# A nanobody against a TusA-related sulfurtransferase

The target is a TusA-related sulfurtransferase from Marinomonas.

Target sequence: MLPIDTTEYDVFIDALEDRCPMPLLKTKMALTKMSMNGRLCIVASDEGSMKDIPRYIEMSEYIMEQSQIIDGVYMFVIRKGDV

Starting nanobody (VHH): EVQLLESGGGLVQAGDSLRLSCAASGRTSSIAIMGWFRQAPGKEREFVAAIIWRDGSTYYADSVKGRFTISRDNAKNTVYLQMNSLKPEDTAIYYCAADTFAFPELIENEEWYDYWGQGTQVTVSS

Co-folded model of the target and the binder:
């Protein structure tokens, strides 16, 4: 189990029980509402999320700060802001 | 950003045809999908049709299949909704929507679309 201090992030999304495409939709909806320079952390276990979320962020102006897989849990940290 | 402007709404009789237009402006090179939603009085907004910009693939709600056709003009950054055989049940405000990323499982989900027009009223009298 990944020990995550959720107070580090402006938004934390627990998507461990979600299936594709819900983790991606939740990510997009949160980023749309979030203040500039805020940080989002999402955890998911759906294998499709490993591809979908990074692909979406790559096509966007958001910044992937962390991307890691620990014990079948995918963790992404995404910042809404300029480089 | 992308701005969307609908036009072509009006009052028609059942059985008539009407063509809606949606012109996109701003950062239009980033558009990946455009579509139409509608909201009838007292009802939730619902998906009508969408077109994927890159390959021209089209998607329709079951209630409009065979009657409505979505198309595009790449040179004008405009999508059209040709509405034939209109019924009173088609009465609604029609909204153009767009996004910079097309995701197949979310084409019909209004929450996916970031850019929206102001809407154009279509009224079909019996």

The site is largely helical, with hydrophobic target residues such as L24, L25, Y56 and M59 among the charged K28, D52, R55 and E61. The nanobody meets it mainly through CDR3. Numbering is sequential along each chain, without an antibody scheme, and every position from 99 upward is the nanobody's.

All structures and outcomes here are computed, with none measured by experiment. Each trial makes replacements in the best design so far, called the reference.

## CDR3 at the edges of the site

Trial 1 changes T to R at position 100 and E to W at position 111. T100 has no consistent target partner, while E111 lies against target M29. The pair scores above the start and becomes the reference. R100 forms a salt bridge with target E61 and a hydrogen bond with Y62, and W111 rests on target L25. The pose shifts: nanobody R27 lets go of E61, and F103 leaves target P21 and gains R55 and Y56. Either charge pairing or hydrophobic contact could explain the gain.

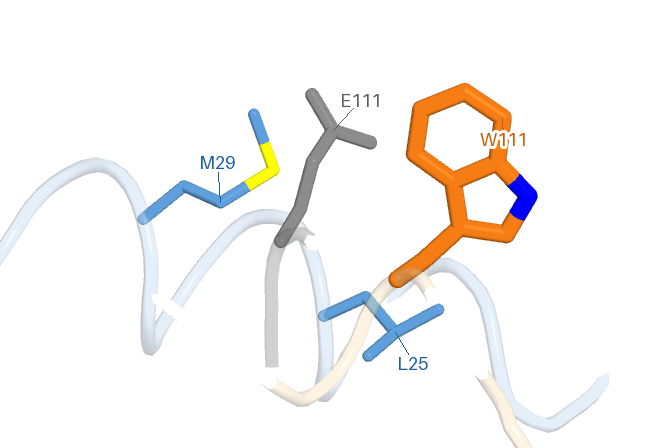
E to W at position 111 near target L25 and M29, with the old side chain gray, the new one orange and target residues blue. Only one of the repeated predictions is pictured each time, with dashes for its possible hydrogen bonds; the text follows the consensus of the predictions, so the two can differ.

## The surface around target L24 and Y56

Trial 2 changes R to N at position 100 and F to L at position 103. R100 holds target E61 and Y62, and F103 lies across target L24, D52, R55, Y56 and M59. The variant scores far below the reference. The model cannot place it reliably, though losing both a charge and a broad ring plausibly accounts for the drop.

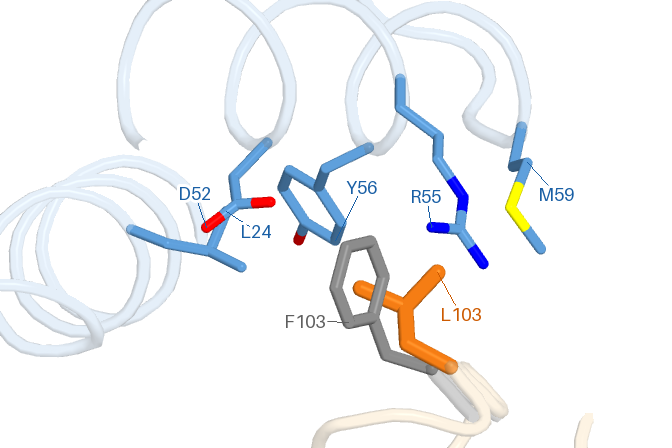
F to L at position 103, with target L24, D52, R55, Y56 and M59.

Trial 3 combines D to P at position 99 with F to Y at position 103. D99 pairs with target K28, while F103 covers the patch around target L24. This design is predicted to bind much worse, and its pose is uncertain. Proline removes the charge and may bend the loop, while tyrosine's hydroxyl may be costly to bury.

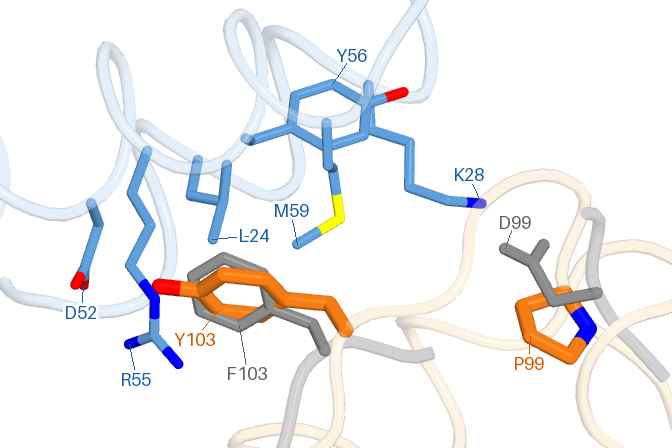
F to Y at position 103 and D to P at position 99, overlaid on the reference pose, with target L24, K28 and Y56.

Trial 4 changes F to L at position 103, on that same patch, and L to A at position 106, which touches target P21. It comes out behind in the prediction. L103 keeps the patch except for target D52, and A106 only grazes target L24 and L25. E105 now sits close to the like-charged D52, R100 loses its hydrogen bond, and W111 leaves L25 as N109 meets it. Thinner packing and charge repulsion may both contribute.

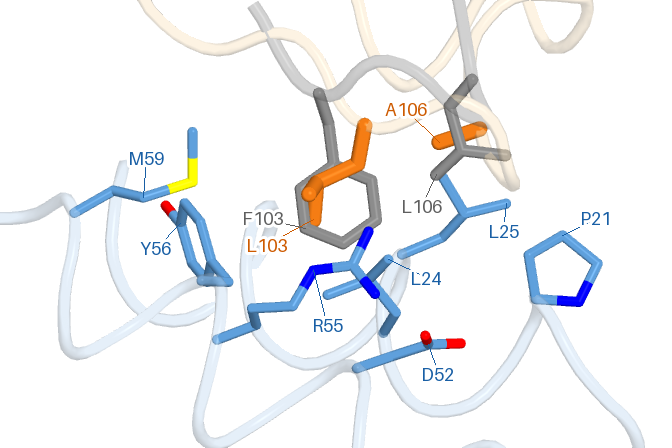
F to L at position 103 and L to A at position 106, with target P21, L24, L25, D52 and Y56.

Trial 5 changes W to Y at position 111 and W to L at position 112. W111 touches target L25, while W112 lies against target L24, K28 and Y56, with a backbone hydrogen bond to K28. By the model, the variant is far less likely to bind. No dependable pose emerges, perhaps because the smaller side chains cover too little of the helical surface.

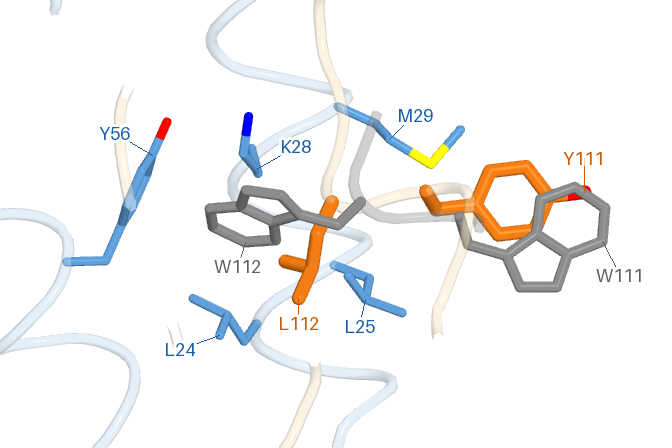
W to L at position 112 and W to Y at position 111, with target L24, L25, K28, M29 and Y56.

Trial 6 pairs F to V at position 103 with N to R at position 109. F103 spans the patch around target L24, whereas N109 merely brushes target P21 and L25. The replacements are expected to reduce affinity sharply, and the complex is unresolved. Valine is probably too short to stand in for the ring, but the arginine's effect cannot be separated.

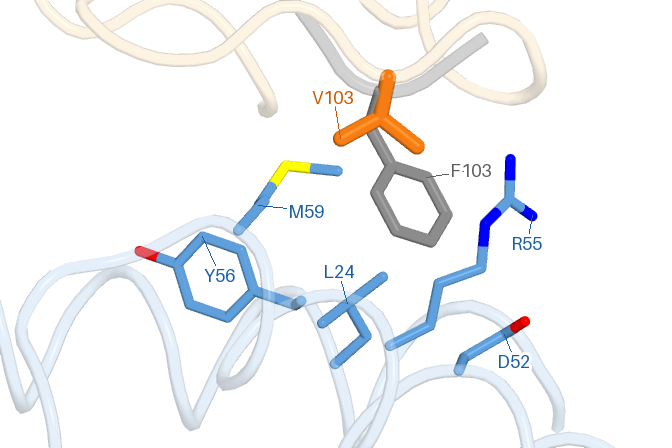
F to V at position 103, overlaid on the reference pose, with target L24, D52, R55, Y56 and M59.

Trial 7 makes a single replacement, F to W at position 103, where the ring contacts target L24, D52, R55, Y56 and M59. It is predicted to bind better and is carried forward. W103 meets L24, D52, R55 and Y56. Elsewhere, D114 gains contact with target T32, and E105 loses a salt bridge to target R55. The larger indole likely fills the space between leucine, tyrosine and the arginine's long side chain more completely.

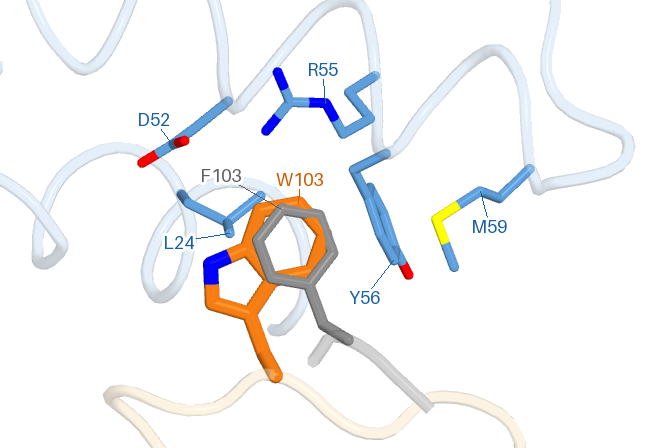
F to W at position 103, with target L24, D52, R55, Y56 and M59.

Trial 8 changes A to V at position 102 and E to Q at position 105. A102 has no stable contact, and E105 just skims target P21. The variant comes out ahead in the prediction, so both replacements enter the reference. V102 lightly touches target M59, and Q105 has no lasting partner. These contacts do not explain the gain.

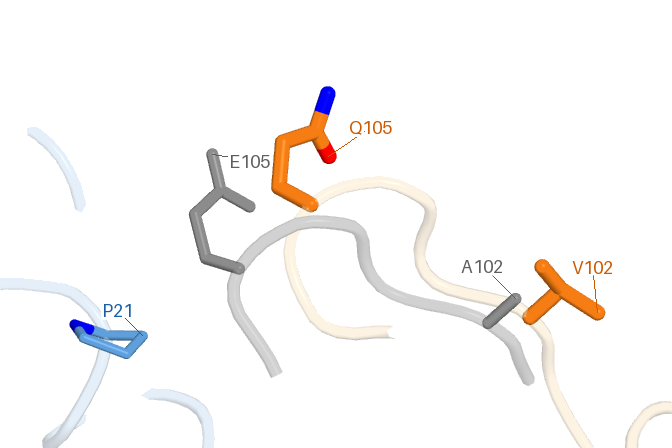
E to Q at position 105 and A to V at position 102, with target P21.

Trial 9 changes W to F at position 103 and W to G at position 111. W103 now covers target L24, D52, R55, Y56 and M59, and W111 rests on target L25. The design scores below the reference. F103 retains only L24, G111 scarcely reaches target L25 and M29, and R100 loses its hydrogen bond. Reduced hydrophobic coverage is the likely cause, consistent with trial 7.

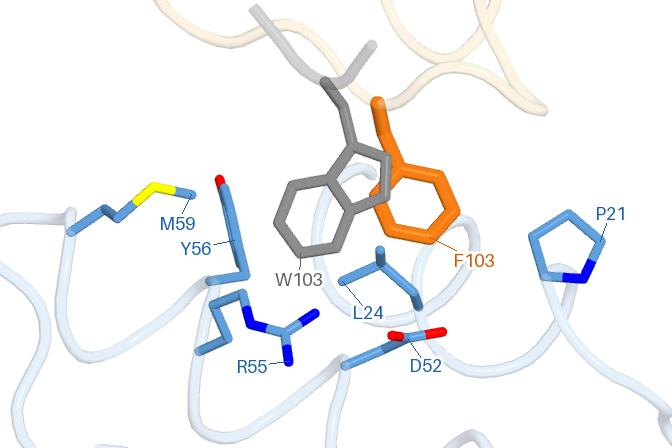
W to F at position 103, with target P21, L24, D52, R55, Y56 and M59.

## The target's helices and flanking loops

Trial 10 changes F to P at position 101 and P to A at position 104. F101 sits against target Y56, M59 and S60, while P104 makes no regular contact. Predicted binding is much worse, with no trustworthy pose. The ring is gone, and moving a proline may also reshape CDR3.

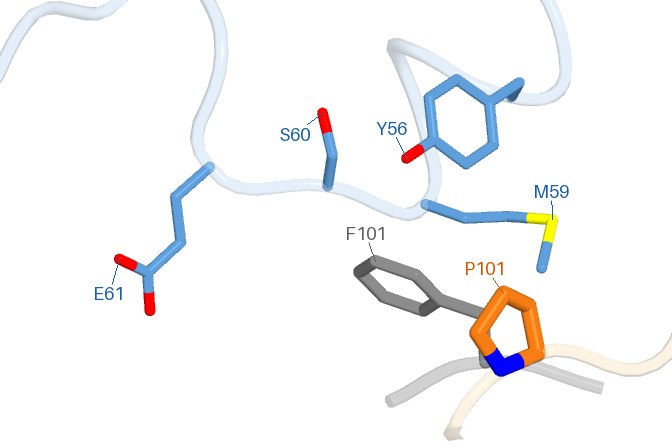
F to P at position 101, with target Y56, M59, S60 and E61.

Trial 11 combines F to G at position 101 with L to D at position 106. F101 touches target Y56, M59 and S60, and L106 touches target P21. The variant falls far behind in the prediction and cannot be placed with confidence. Glycine offers no side chain, and aspartate probably suits the nonpolar proline ring poorly.

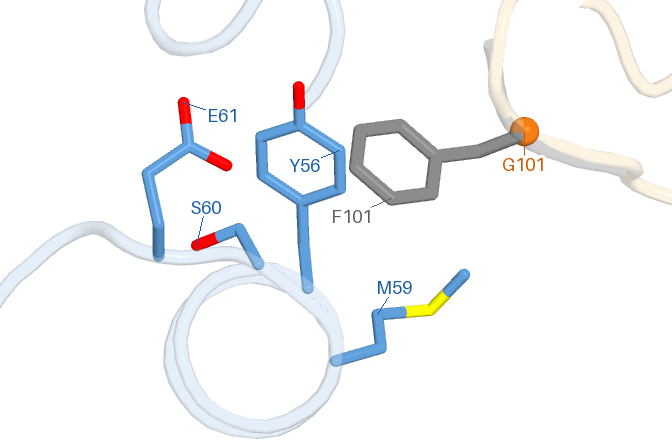
F to G at position 101, overlaid on the reference pose, with target Y56, M59, S60 and E61.

Trial 12 changes N to W at position 109 and W to E at position 112. N109 grazes target P21 and L25, while W112 contacts target L24, L25, K28 and Y56. A large reduction in affinity is expected, and the model settles on no clear arrangement. Glutamate might pair with K28 but is unlikely to replace an indole against the leucines. Added bulk at position 109 may also interfere.

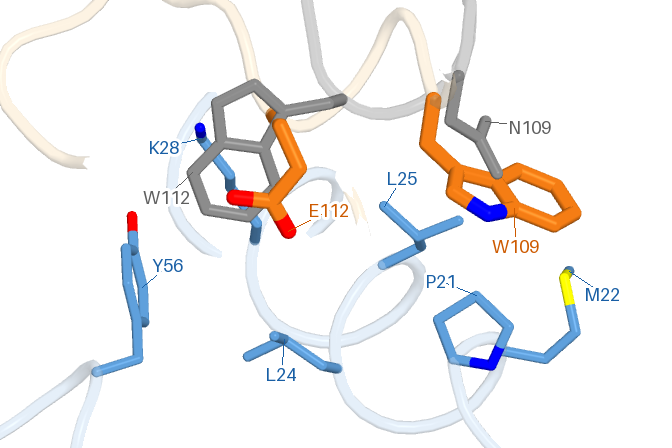
W to E at position 112 and N to W at position 109, with target P21, L24, L25, K28 and Y56.

Trial 13 changes only R to F at position 100, the partner of target E61 and Y62. It scores below the reference. F100 finds no steady contact, although L106 gains target L25 and W111 gains target M29. This edge of the site appears to reward charge and hydrogen bonding over hydrophobic bulk.

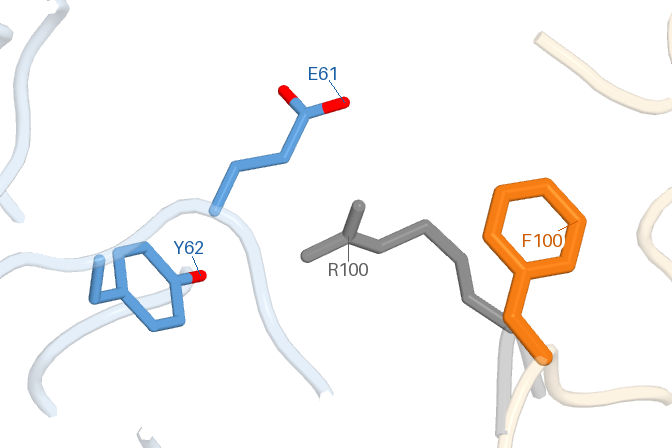
R to F at position 100, with target E61 and Y62.

Trial 14 changes W to Y at position 103 and W to F at position 112. Both tryptophans touch target L24 and Y56, among their other partners. The model finds this variant far less likely to bind and gives no reliable pose. Aromatic character alone seems insufficient, so the indole's size or shape probably matters at one or both positions.

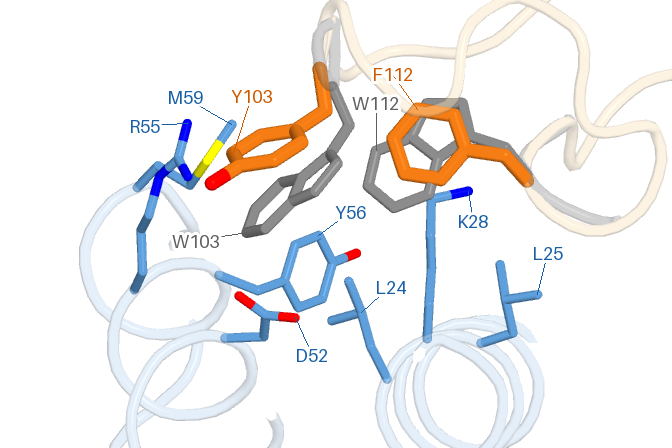
W to Y at position 103 and W to F at position 112, overlaid on the reference pose, with target L24, K28, R55 and Y56.

Trial 15 changes F to E at position 101, where the ring meets target Y56, M59 and S60. The result scores far below the reference. E101 still touches Y56 and forms a hydrogen bond with it, but R100 loses its salt bridge to target E61, and W103 loses M59. A carboxylate likely fails to replace the nonpolar packing and may disturb the neighboring charge pair.

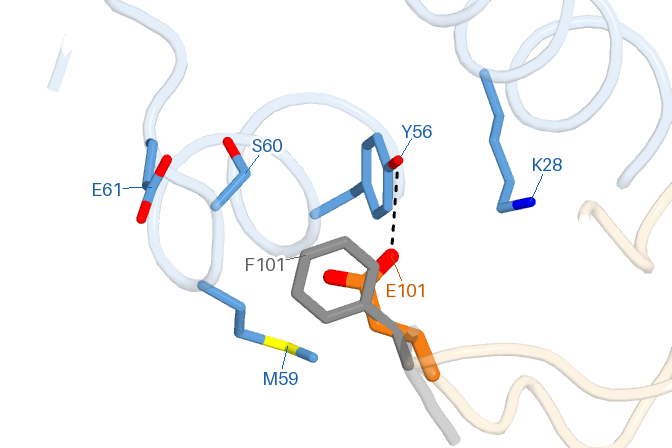
F to E at position 101, with target K28, Y56, M59, S60 and E61.

Trial 16 changes D to Q at position 99 and R to I at position 100. The old residues form salt bridges with target K28 and E61, respectively. The pair is predicted to bind far worse, and its placement is uncertain. Removing both complementary charges is a plausible reason.

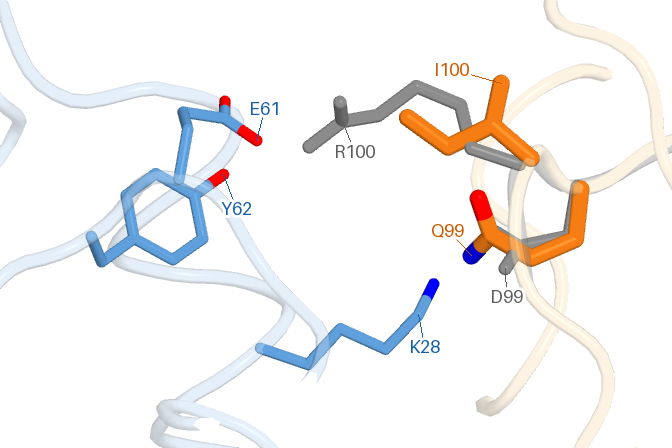
R to I at position 100 and D to Q at position 99, overlaid on the reference pose, with target K28, E61 and Y62.

Trial 17 combines W to Y at position 103 with W to D at position 112, replacing the rings that share target L24 and Y56. It comes out far behind in the prediction, without a credible pose. As in trial 14, lost indole surface may be responsible, here with a charge added beside the target's leucines.

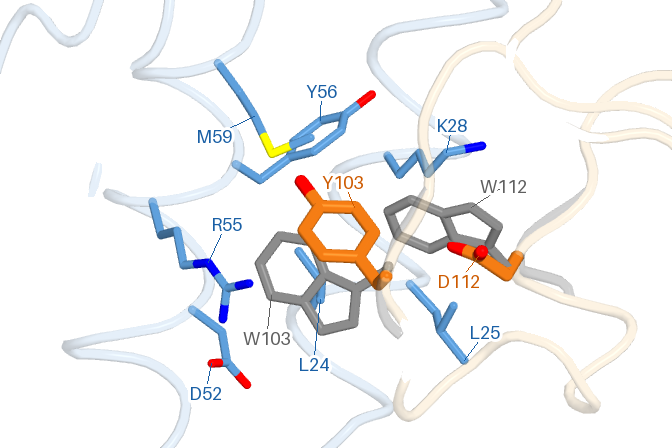
W to Y at position 103 and W to D at position 112, overlaid on the reference pose, with target L24, L25, K28 and Y56.

Trial 18 changes L to Y at position 106, which rests on target P21. The replacement is expected to reduce affinity greatly. Y106 still lies against P21, so the contacts leave the drop unexplained. The longer, more rigid side chain may simply fit less well.

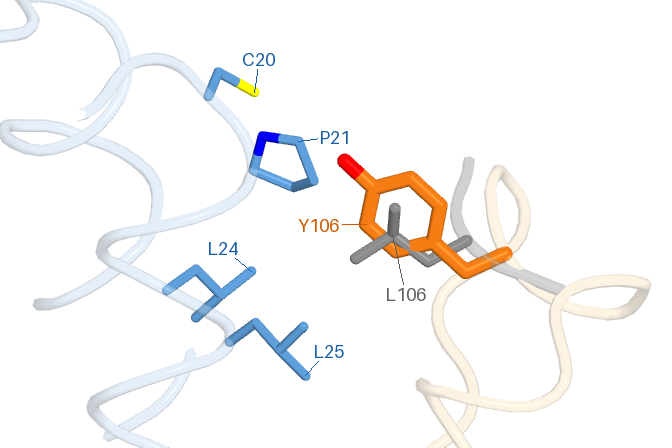
L to Y at position 106, with target C20, P21, L24 and L25.

## The whole interface

The best design is the reference from trial 8, carrying R100, V102, W103, Q105 and W111. It scores far above the start, and its predicted interface is moderately confident.

Final nanobody: EVQLLESGGGLVQAGDSLRLSCAASGRTSSIAIMGWFRQAPGKEREFVAAIIWRDGSTYYADSVKGRFTISRDNAKNTVYLQMNSLKPEDTAIYYCAADRFVWPQLIENEWWYDYWGQGTQVTVSS

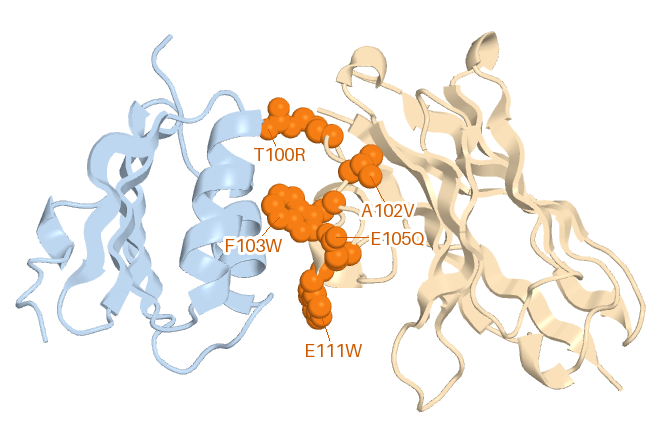
The final complex, with the target pale blue, the nanobody pale orange and side chains that differ from the start as orange spheres.

The predictions favor an aromatic center in CDR3: F101 on target Y56, M59 and S60, W103 across target L24, D52, R55, Y56 and M59, and W112 on target L24, L25, K28 and Y56. Single replacements support F101 and W103, while the case for W112 rests on paired changes. Beside them, L106 covers target P21 and W111 covers target L25.

Around this center, the model favors complementary charges, with D99 and D114 facing target K28 and R100 reaching target E61 and Y62. V102 and Q105 are favored together, for unclear reasons. The predictions argue against shrinking the central rings, placing acids on the hydrophobic contacts, removing the charge at position 100 or using tyrosine at position 106. New prolines in CDR3 also look unfavorable, although they appear only alongside other replacements.